# An antibody against a charged face of a YkoF-like protein

Charged side chains are comfortable in water, so a binder that covers them must replace the partners they lose. That is the problem on this face of a putative thiamin/hydroxymethyl pyrimidine-binding YkoF domain protein from Bacillales incertae sedis, where glutamates, lysines and an arginine lie among leucines and a valine on a largely helical surface.

The target sequence is: MIISAQVALYPLSRPDIDQIVSDALAELEKLKVEGLQIEVGSMSSVLRGEEELVWRAIRLLFSEGGKKNPVVLHVTVSNECGC

The starting antibody variable domains are: VH: QVQLQQSGPGLVKPSGTLSLTCAVSGASISGYYLWSWVRQSPGRGLEWIGGIYYTGSTDYSPSLKSRVTMSVDQPKNQFSLHLTSVTAADTAVYYCARMAYSSSYWGQGTLVTVSS VL: DIQLTQSPSSLSVSVGDRVTITCRASQAIHFFLAWYQQKPGKAPKLLLYAADTLASGVPSRFSGSGSGTDFTLTISSLQPEDFATYYCQHRYGHHFFGGGTKVEIK

Backbone model:
């Protein structure tokens, strides 16, 4: 099943927020070879792909974004893929 | 029942271009899949050559990137491999494949021999 | 490039044996590793993806484990149809295959 997820990563207590977000999204880009689609927006990103892959991508984003600092990750998930 | 059917010549002269085509039935080439070429030789095992995404963008193995191009023919639902400047080291069985997160579908393979 | 090293390169085993094959990545790839089975004259067949998840139609005697750099494929009780060559493949950034492990009859 193909799903979509809107994700927004907010690193906390850091002056280098943009770099932290950019680095975490770069790790997600490596999943394009698994069939992950990523649309990066100004305030959030949209992930699309096989359901299991999207959930694993969300977990990867959270762990990479939060490896050196606290983070908040907002996630909105839909099974309405808009394909 | 996604099926991949390969075609192309099995003999290529040194310094020439290896060209193979993969015809897809049971699915459109569009979608959430990587449409790949893989080769296999006794000395190297399986080697991913590269792939083309539904968007038309390509991703090639770093070791072959300078000699590889891939393309999609949307009307024919086919994708193709071109490998230039071939040598005996490029002799292998070539496979096309649709690779996805939880599945893969493969063509039957084509032995391509590089010989004078 | 992230290299994959499989071991052993070959095994001689009997029906009913427990078989363990390892795959080591030169850099961390999280769990983005697949296992394939290939019989002579045939294309590879996907066995496992995401290190530990069985592909559709794969018997439960196959299992996988690992994350990061060290991964294992296990066949709990080898069947006659399991004599084949097994490849790991990472899927992180690019696709790369391991060198293969031939499982043959003793």
């Amino acid at each position: 099943m193909i799903i979509s997820a809107q994700v927004a990563l907010y690193p906390l207590s850091r002056p280098d927020i943009d770099q932290i977000v950019s680095d975490a999204l770069a790790e997600l880009e490596k999943l394009k070879v698994e069939g992950l689609q990523i649309e990066v927006g100004s305030m959030s990103s949209v992930l699309r792909g096989e359901e299991e892959l999207v959930w694993r991508a969300i977990r990867l984003l959270f762990s990479e974004g939060g490896k050196k600092n606290p983070v908040v990750l907002h996630v909105t998930v839909s099974n309405e893929c808009g394909c | 029942q996604v099926q991949l059917q390969q075609s192309g010549p099995g003999l290529v002269k040194p310094s020439g271009t290896l060209s193979l085509t993969c015809a897809v039935s049971g699915a459109s080439i569009s979608g959430y899949y990587l449409w790949s070429w893989v080769r296999q030789s006794p000395g190297r095992g399986l080697e991913w050559i590269g792939g083309i995404y539904y968007t038309g963008s390509t991703d090639y193995s770093p070791s072959l990137k300078s000699r590889v191009t891939m393309s999609v023919d949307q009307p024919k639902n086919q994708f193709s491999l071109h490998l230039t400047s071939v040598t005996a080291a490029d002799t292998a069985v070539y496979y096309c494949a649709r690779m996805a997160y939880s599945s893969s579908y493969w063509g039957q393979g084509t032995l391509v021999t590089v010989s004078s | 490039d992230i290299q994959l090293t499989q071991s052993p390169s070959s095994l001689s085993v009997s029906v009913g044996d427990r078989v363990t094959i390892t795959c080591r990545a030169s850099q961390a790839i999280h769990f983005f590793l697949a296992w394939y089975q290939q019989k002579p004259g045939k294309a590879p067949k996907l066995l496992l993806y995401a290190a530990d998840t069985l592909a559709s139609g794969v018997p439960s005697r196959f299992s996988g484990s690992g994350s990061g750099t060290d991964f294992t494929l296990t066949i709990s009780s080898l069947q006659p149809e399991d004599f084949a060559t097994y490849y790991c493949q990472h899927r992180y950034g690019h696709h790369f295959f391991g060198g293969g492990t031939k499982v043959e009859i003793k």

Every structure and every effect on binding here comes from computation, not experiment. Numbering runs sequentially along each chain, not by an antibody scheme. Each trial modifies, and is compared with, the parent sequence, meaning the best design so far.

## Heavy-chain CDR1 and CDR2, and light-chain CDR3

The first trial is heavy-chain Tyr32Gly, removing a ring that rests against target Ile2, Gln37 and Cys83. Under this substitution, predicted affinity goes up sharply, and Gly32 joins the parent sequence. The glycine only grazes target Gly35 and Gln37, so new contacts hardly explain the gain. The ring may crowd this edge, or glycine may let the loop settle differently.

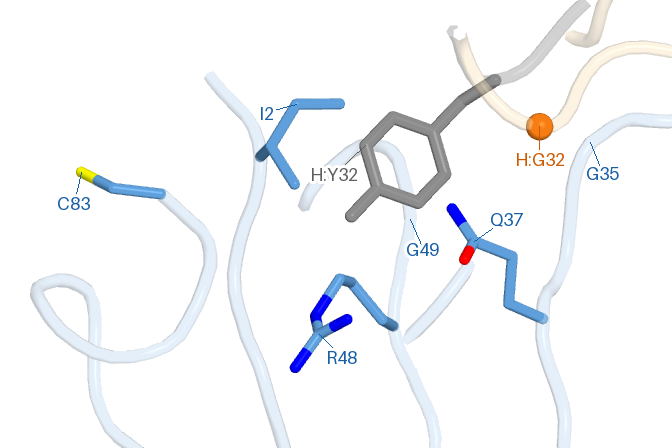
Heavy-chain Tyr32Gly near target Ile2, Gln37 and Cys83, with the old side chain gray, the new residue orange and the target's residues blue. Here and below, any dashes link polar atoms that lie close in one sampled model; the text counts only contacts that most of the models share.

Light-chain Gly93Glu alters a residue whose backbone hydrogen-bonds to that of target Lys30. It renders the binder less potent in the prediction. The backbone bond survives, and the glutamate lies against Lys30 without forming a salt bridge, perhaps too little return for confining a charge.

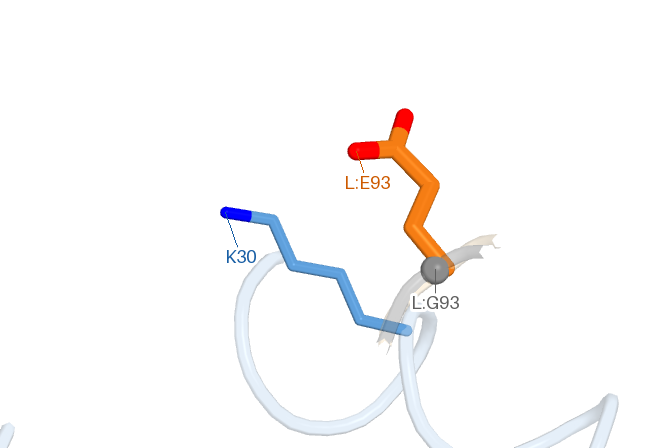
Light-chain Gly93Glu beside target Lys30.

Heavy-chain Tyr53Phe removes the hydroxyl from a residue that leans on target Lys32 and hydrogen-bonds to its backbone. The predicted effect is that binding gets weaker. Phenylalanine touches target Lys32 and Gln37 but loses the bond, while heavy-chain Tyr101 stops packing against target Arg56. Either loss could matter in this setting.

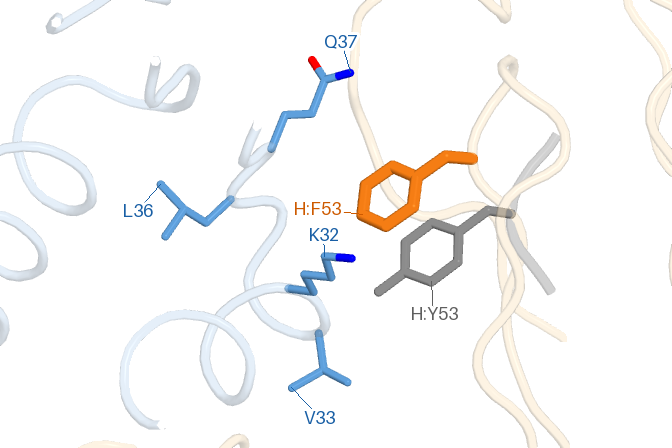
Heavy-chain Tyr53Phe near target Lys32 and Gln37.

Light-chain Tyr92Phe makes the same chemical change where tyrosine hydrogen-bonds to target Glu27 and covers Lys30 and Leu31. Under it, computed affinity goes down steeply. The ring still contacts all these residues, which points to the missing hydroxyl: the carboxylate probably stays covered but loses its partner.

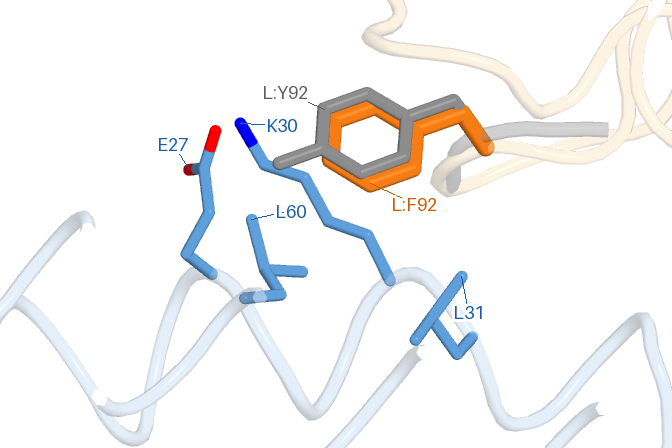
Light-chain Tyr92Phe among target Glu27, Lys30 and Leu31.

## Heavy-chain CDR3 and the surrounding loops

Heavy-chain Ser102Arg replaces a serine that hydrogen-bonds to target Glu50 through both side chain and backbone. It renders the modelled binder less potent. Arginine forms a salt bridge with Glu50, but the serine's bonds disappear, as does the packing of heavy-chain Tyr101 on that glutamate. Opposite charge apparently does not make up for a close fit.

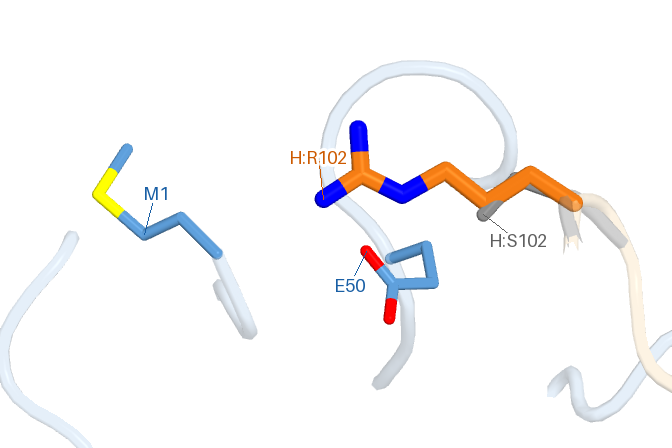
Heavy-chain Ser102Arg beside target Glu50.

The next trial combines heavy-chain Tyr101Glu with light-chain Asp52Tyr and Tyr92Trp. Heavy-chain Tyr101 contacts target Glu34, Glu50, Glu52, Leu53 and Arg56; light-chain Asp52 has no lasting contact, and light-chain Tyr92 holds target Glu27. The computed effect is that binding gets much weaker. No reliable pose emerges. An acid among the target's glutamates is plausibly unwelcome, but the substitutions cannot be separated.

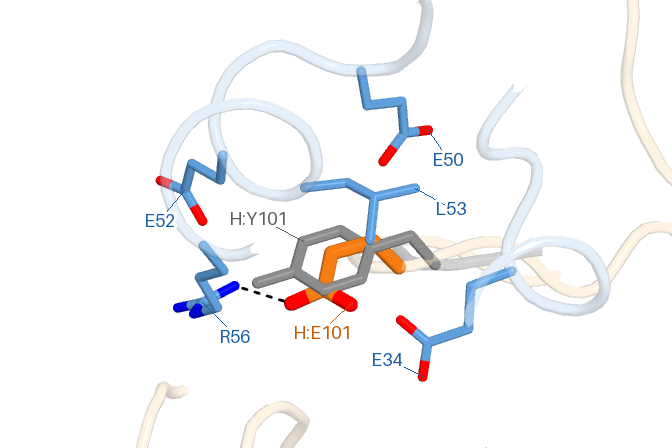
Heavy-chain Tyr101Glu with target Glu34, Glu50, Glu52, Leu53 and Arg56.

Heavy-chain Gly32Ser, Leu34Trp and Tyr53Asn come together, at positions that respectively graze target Gly35 and Gln37, touch Val33, and bond to Lys32. Under this set, predicted affinity falls a long way. The serine meets target Gln37, and the tryptophan packs against Lys32 and Val33 and bonds to the Lys32 backbone, but the asparagine finds no steady partner. Heavy-chain CDR3 also loosens its hold on target Glu50, suggesting that the disturbance spreads.

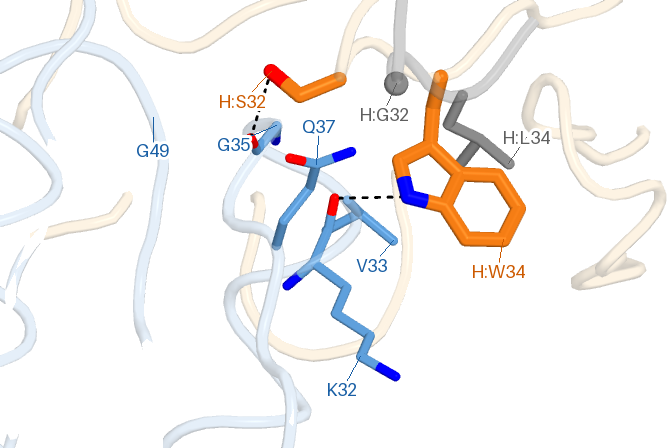
Heavy-chain Leu34Trp and Gly32Ser near target Lys32, Val33 and Gln37.

Heavy-chain Ser102Leu puts a hydrocarbon in place of the hydroxyl bonded to target Glu50. It renders the binder far less potent by prediction. The complex cannot be placed with confidence; presumably leucine adds bulk while offering the carboxylate nothing.

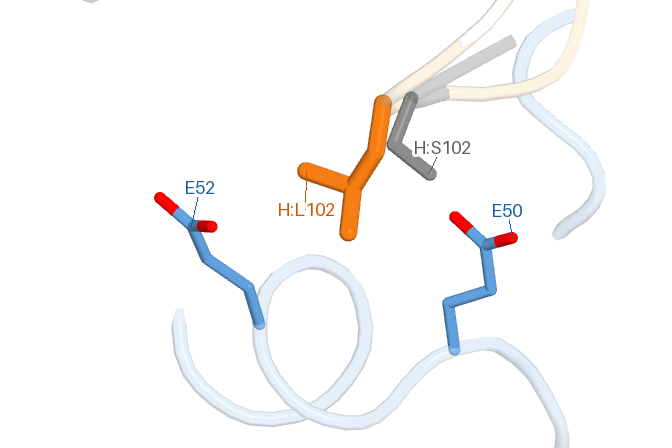
Heavy-chain Ser102Leu near target Glu50 and Glu52.

Heavy-chain Ser102Asn swaps the same Glu50-bonded serine for an amide. Binding is expected to become much weaker. Asparagine only brushes target Glu50, and although heavy-chain Tyr33 gains contact with target Ile2, light-chain His30 leaves target Leu60. With the arginine and leucine results, this suggests that size and geometry matter as well as polarity.

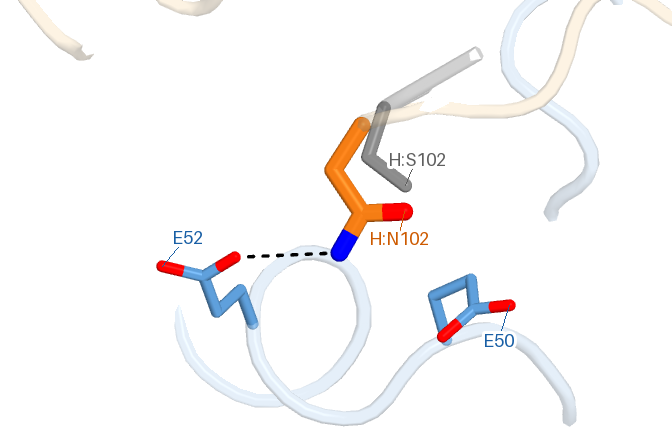
Heavy-chain Ser102Asn near target Glu50 and Glu52.

## The loops facing target Lys30, Lys32 and Arg56

Heavy-chain Tyr53Phe and light-chain Gly93Glu return alongside light-chain Phe31Asp. The old tyrosine and glycine bond to the backbones of target Lys32 and Lys30 respectively, while the old phenylalanine just reaches target Arg56. Under this combination, predicted affinity goes up, and all three substitutions enter the parent sequence.

Light-chain Asp31 forms a salt bridge with target Arg56, and light-chain Glu93 keeps its backbone bond. Heavy-chain Phe53 lies against target Lys32 and Gly35, heavy-chain Ser57 gains a bond to Lys32, and light-chain Phe32 reaches target Leu60. Heavy-chain Tyr101 gives up its hydrogen bonds to target Glu34 and Arg56 but regains a backbone bond to Glu50. Since the returning substitutions each fare worse alone, the salt bridge is a tempting explanation. However, the aspartate is never tested alone, so the credit belongs to the combination.

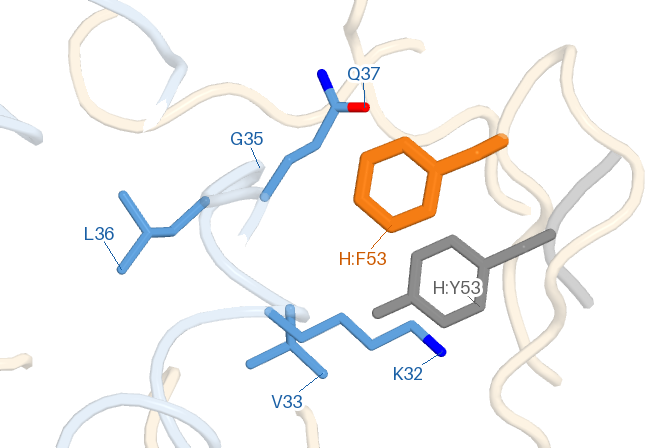
Heavy-chain Tyr53Phe near target Lys32 and Gly35.

Light-chain Phe32Gln replaces a ring lying across target Leu31, Arg56 and Leu60. It renders the modelled binder much less potent. Glutamine instead bonds to the target Lys30 backbone and touches Glu34, while several heavy-chain contacts with target Lys32 and Val33 vanish. Nonpolar cover over the leucines seems to steady the whole interface.

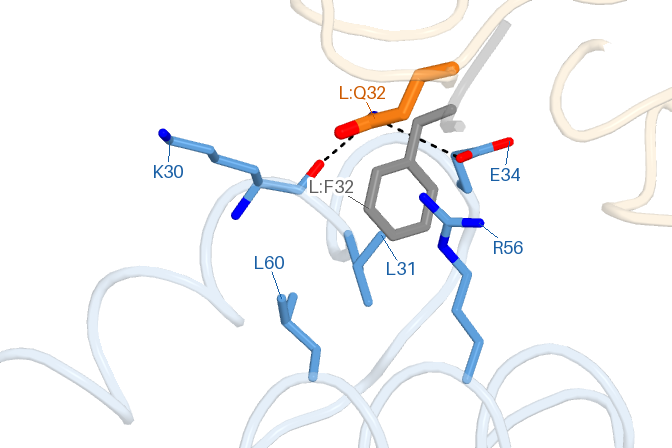
Light-chain Phe32Gln among target Lys30, Leu31, Glu34, Arg56 and Leu60.

## Around target Glu34 and Glu50

Heavy-chain Tyr101Trp enlarges a residue that packs against target Glu34, Glu52, Leu53 and Arg56 and bonds to Glu50 through its backbone. The expected effect is that binding gets weaker. Tryptophan keeps the same contacts, so these do not explain the decline; its shape may simply fit less well.

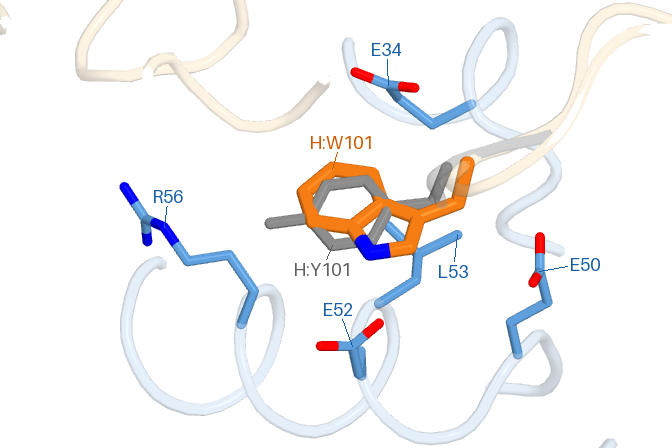
Heavy-chain Tyr101Trp with target Glu34, Glu50, Glu52, Leu53 and Arg56.

Heavy-chain Tyr33Val and Tyr101Lys accompany light-chain His94Leu. Besides that well-packed Tyr101, they replace a tyrosine skimming target Ile2 and Glu50 and a histidine skimming target Val33. Under these substitutions, computed affinity drops greatly. No dependable pose remains. Losing the ring at heavy-chain 101 is a plausible but unisolated cause.

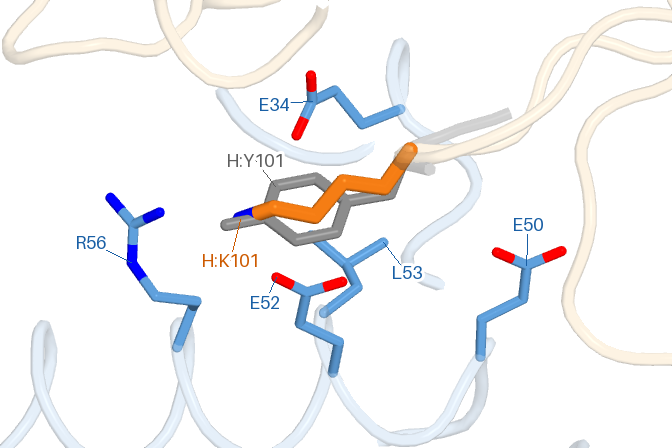
Heavy-chain Tyr101Lys with target Glu34, Glu50, Glu52, Leu53 and Arg56.

Heavy-chain Tyr33Phe alters the ring that skims target Ile2 and Glu50. It renders the binder neither more nor less potent in the prediction, and the parent sequence stays. Phenylalanine packs against both residues, and the hydroxyl, which has no bond to the target in the parent, appears dispensable.

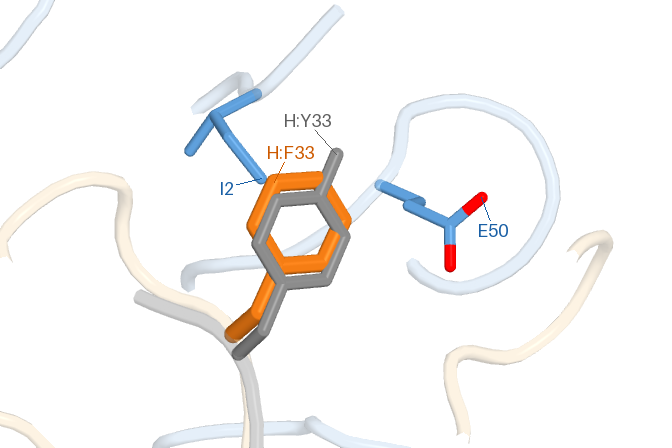
Heavy-chain Tyr33Phe near target Ile2 and Glu50.

Heavy-chain Phe53Tyr and Tyr101Arg join light-chain Arg91Gly. These change the ring on target Lys32 and Gly35, the ring on target Leu53 and its charged neighbours, and an arginine salt-bridged to target Glu34. The predicted effect is that binding gets far weaker. The pose becomes uncertain, possibly because Glu34 loses its ring contact and its charge partner together.

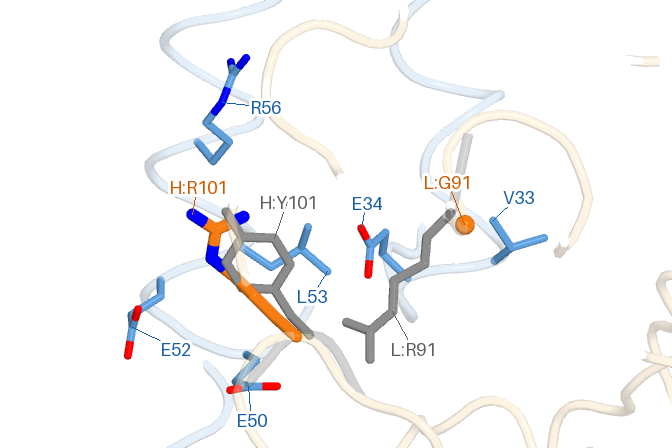
Heavy-chain Tyr101Arg and light-chain Arg91Gly near target Glu34 and Arg56, with the variant laid onto the parent's pose.

Heavy-chain Asp59Gln comes with light-chain Arg91His and Tyr92Ser. The aspartate grazes target Val33, while the arginine and tyrosine hold target Glu34 and Glu27 respectively. Under this set, predicted affinity goes down sharply. The antibody docks differently, with the glutamine at target Glu39 and Val40, the histidine at Ser42 and Met43, and the serine loosely nearby. The replaced light-chain residues may help fix the original orientation.

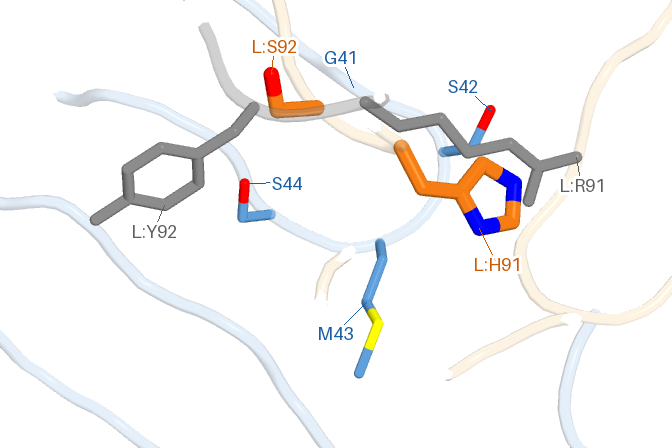
Light-chain Arg91His and Tyr92Ser near target Gly41, Ser42, Met43 and Ser44, with the parent laid onto the variant's pose.

Heavy-chain Tyr101Met puts a flexible chain in place of the ring touching target Glu34, Glu52, Leu53 and Arg56. It renders the modelled binder far less potent. Methionine keeps most of that packing and the backbone bond to target Glu50, but misses Glu34. Taken with tryptophan, this suggests that a ring helps and tyrosine's dimensions suit best.

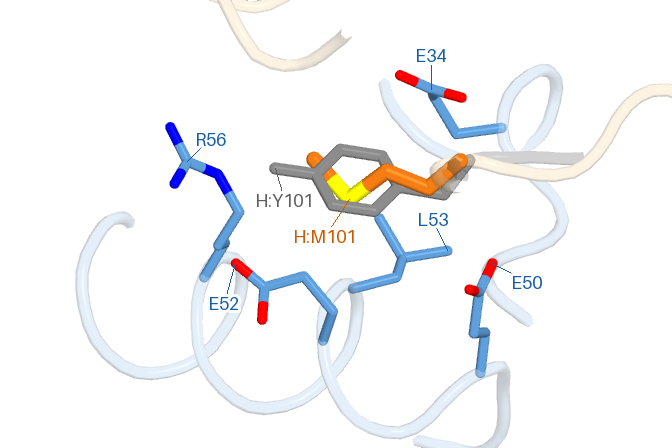
Heavy-chain Tyr101Met with target Glu34, Glu50, Glu52, Leu53 and Arg56.

Heavy-chain Tyr33Lys, Ser57Tyr and Ser102Ile replace the ring skimming target Ile2 and Glu50 and the serines bonded to target Lys32 and Glu50 respectively. Binding is expected to weaken. The lysine forms a salt bridge with target Glu50, the new tyrosine scarcely reaches Lys32, and the isoleucine rests on Glu52. The lost serine bonds may outweigh the new charge pair.

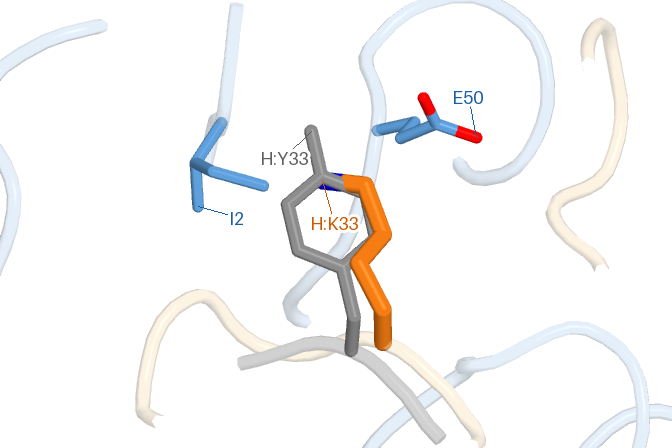
Heavy-chain Tyr33Lys near target Ile2 and Glu50.

## The whole interface

The best design carries heavy-chain Tyr32Gly and Tyr53Phe with light-chain Phe31Asp and Gly93Glu. Its modelled interface is confident, and it is predicted to bind far better than the starting antibody.

Its sequence is: VH: QVQLQQSGPGLVKPSGTLSLTCAVSGASISGGYLWSWVRQSPGRGLEWIGGIFYTGSTDYSPSLKSRVTMSVDQPKNQFSLHLTSVTAADTAVYYCARMAYSSSYWGQGTLVTVSS VL: DIQLTQSPSSLSVSVGDRVTITCRASQAIHDFLAWYQQKPGKAPKLLLYAADTLASGVPSRFSGSGSGTDFTLTISSLQPEDFATYYCQHRYEHHFFGGGTKVEIK

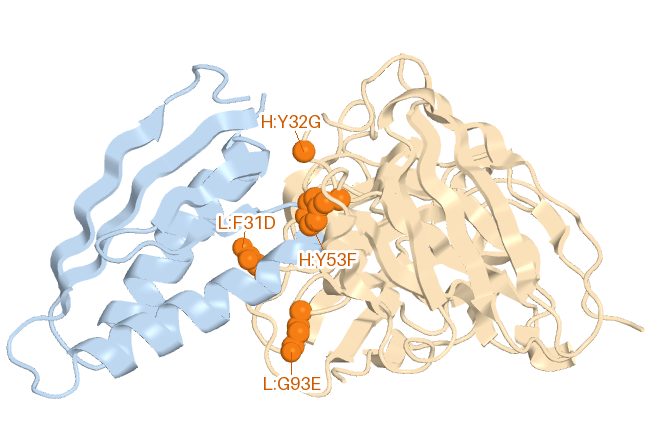
The final complex, with the target pale blue, the binder pale orange and side chains that differ from the start as orange spheres.

The predictions favor rings over the target's leucines and well-placed polar partners for its glutamates. That means heavy-chain Tyr101 against target Leu53 and its charged neighbours, light-chain Phe32 across target Leu31 and Leu60, the light-chain Tyr92 hydroxyl at target Glu27, and a small serine at heavy-chain 102 for target Glu50. They also favor glycine at heavy-chain 32. Light-chain Arg91 pairs with target Glu34 and light-chain Asp31 with target Arg56, though each is varied only in combination; the aspartate's support comes together with heavy-chain Phe53 and light-chain Glu93.

The predictions argue against enlarging heavy-chain Ser102, replacing heavy-chain Tyr101, making light-chain Phe32 polar or removing the light-chain Tyr92 hydroxyl. Even on this charged face, they discourage giving up a well-fitted hydrogen bond merely to gain a salt bridge.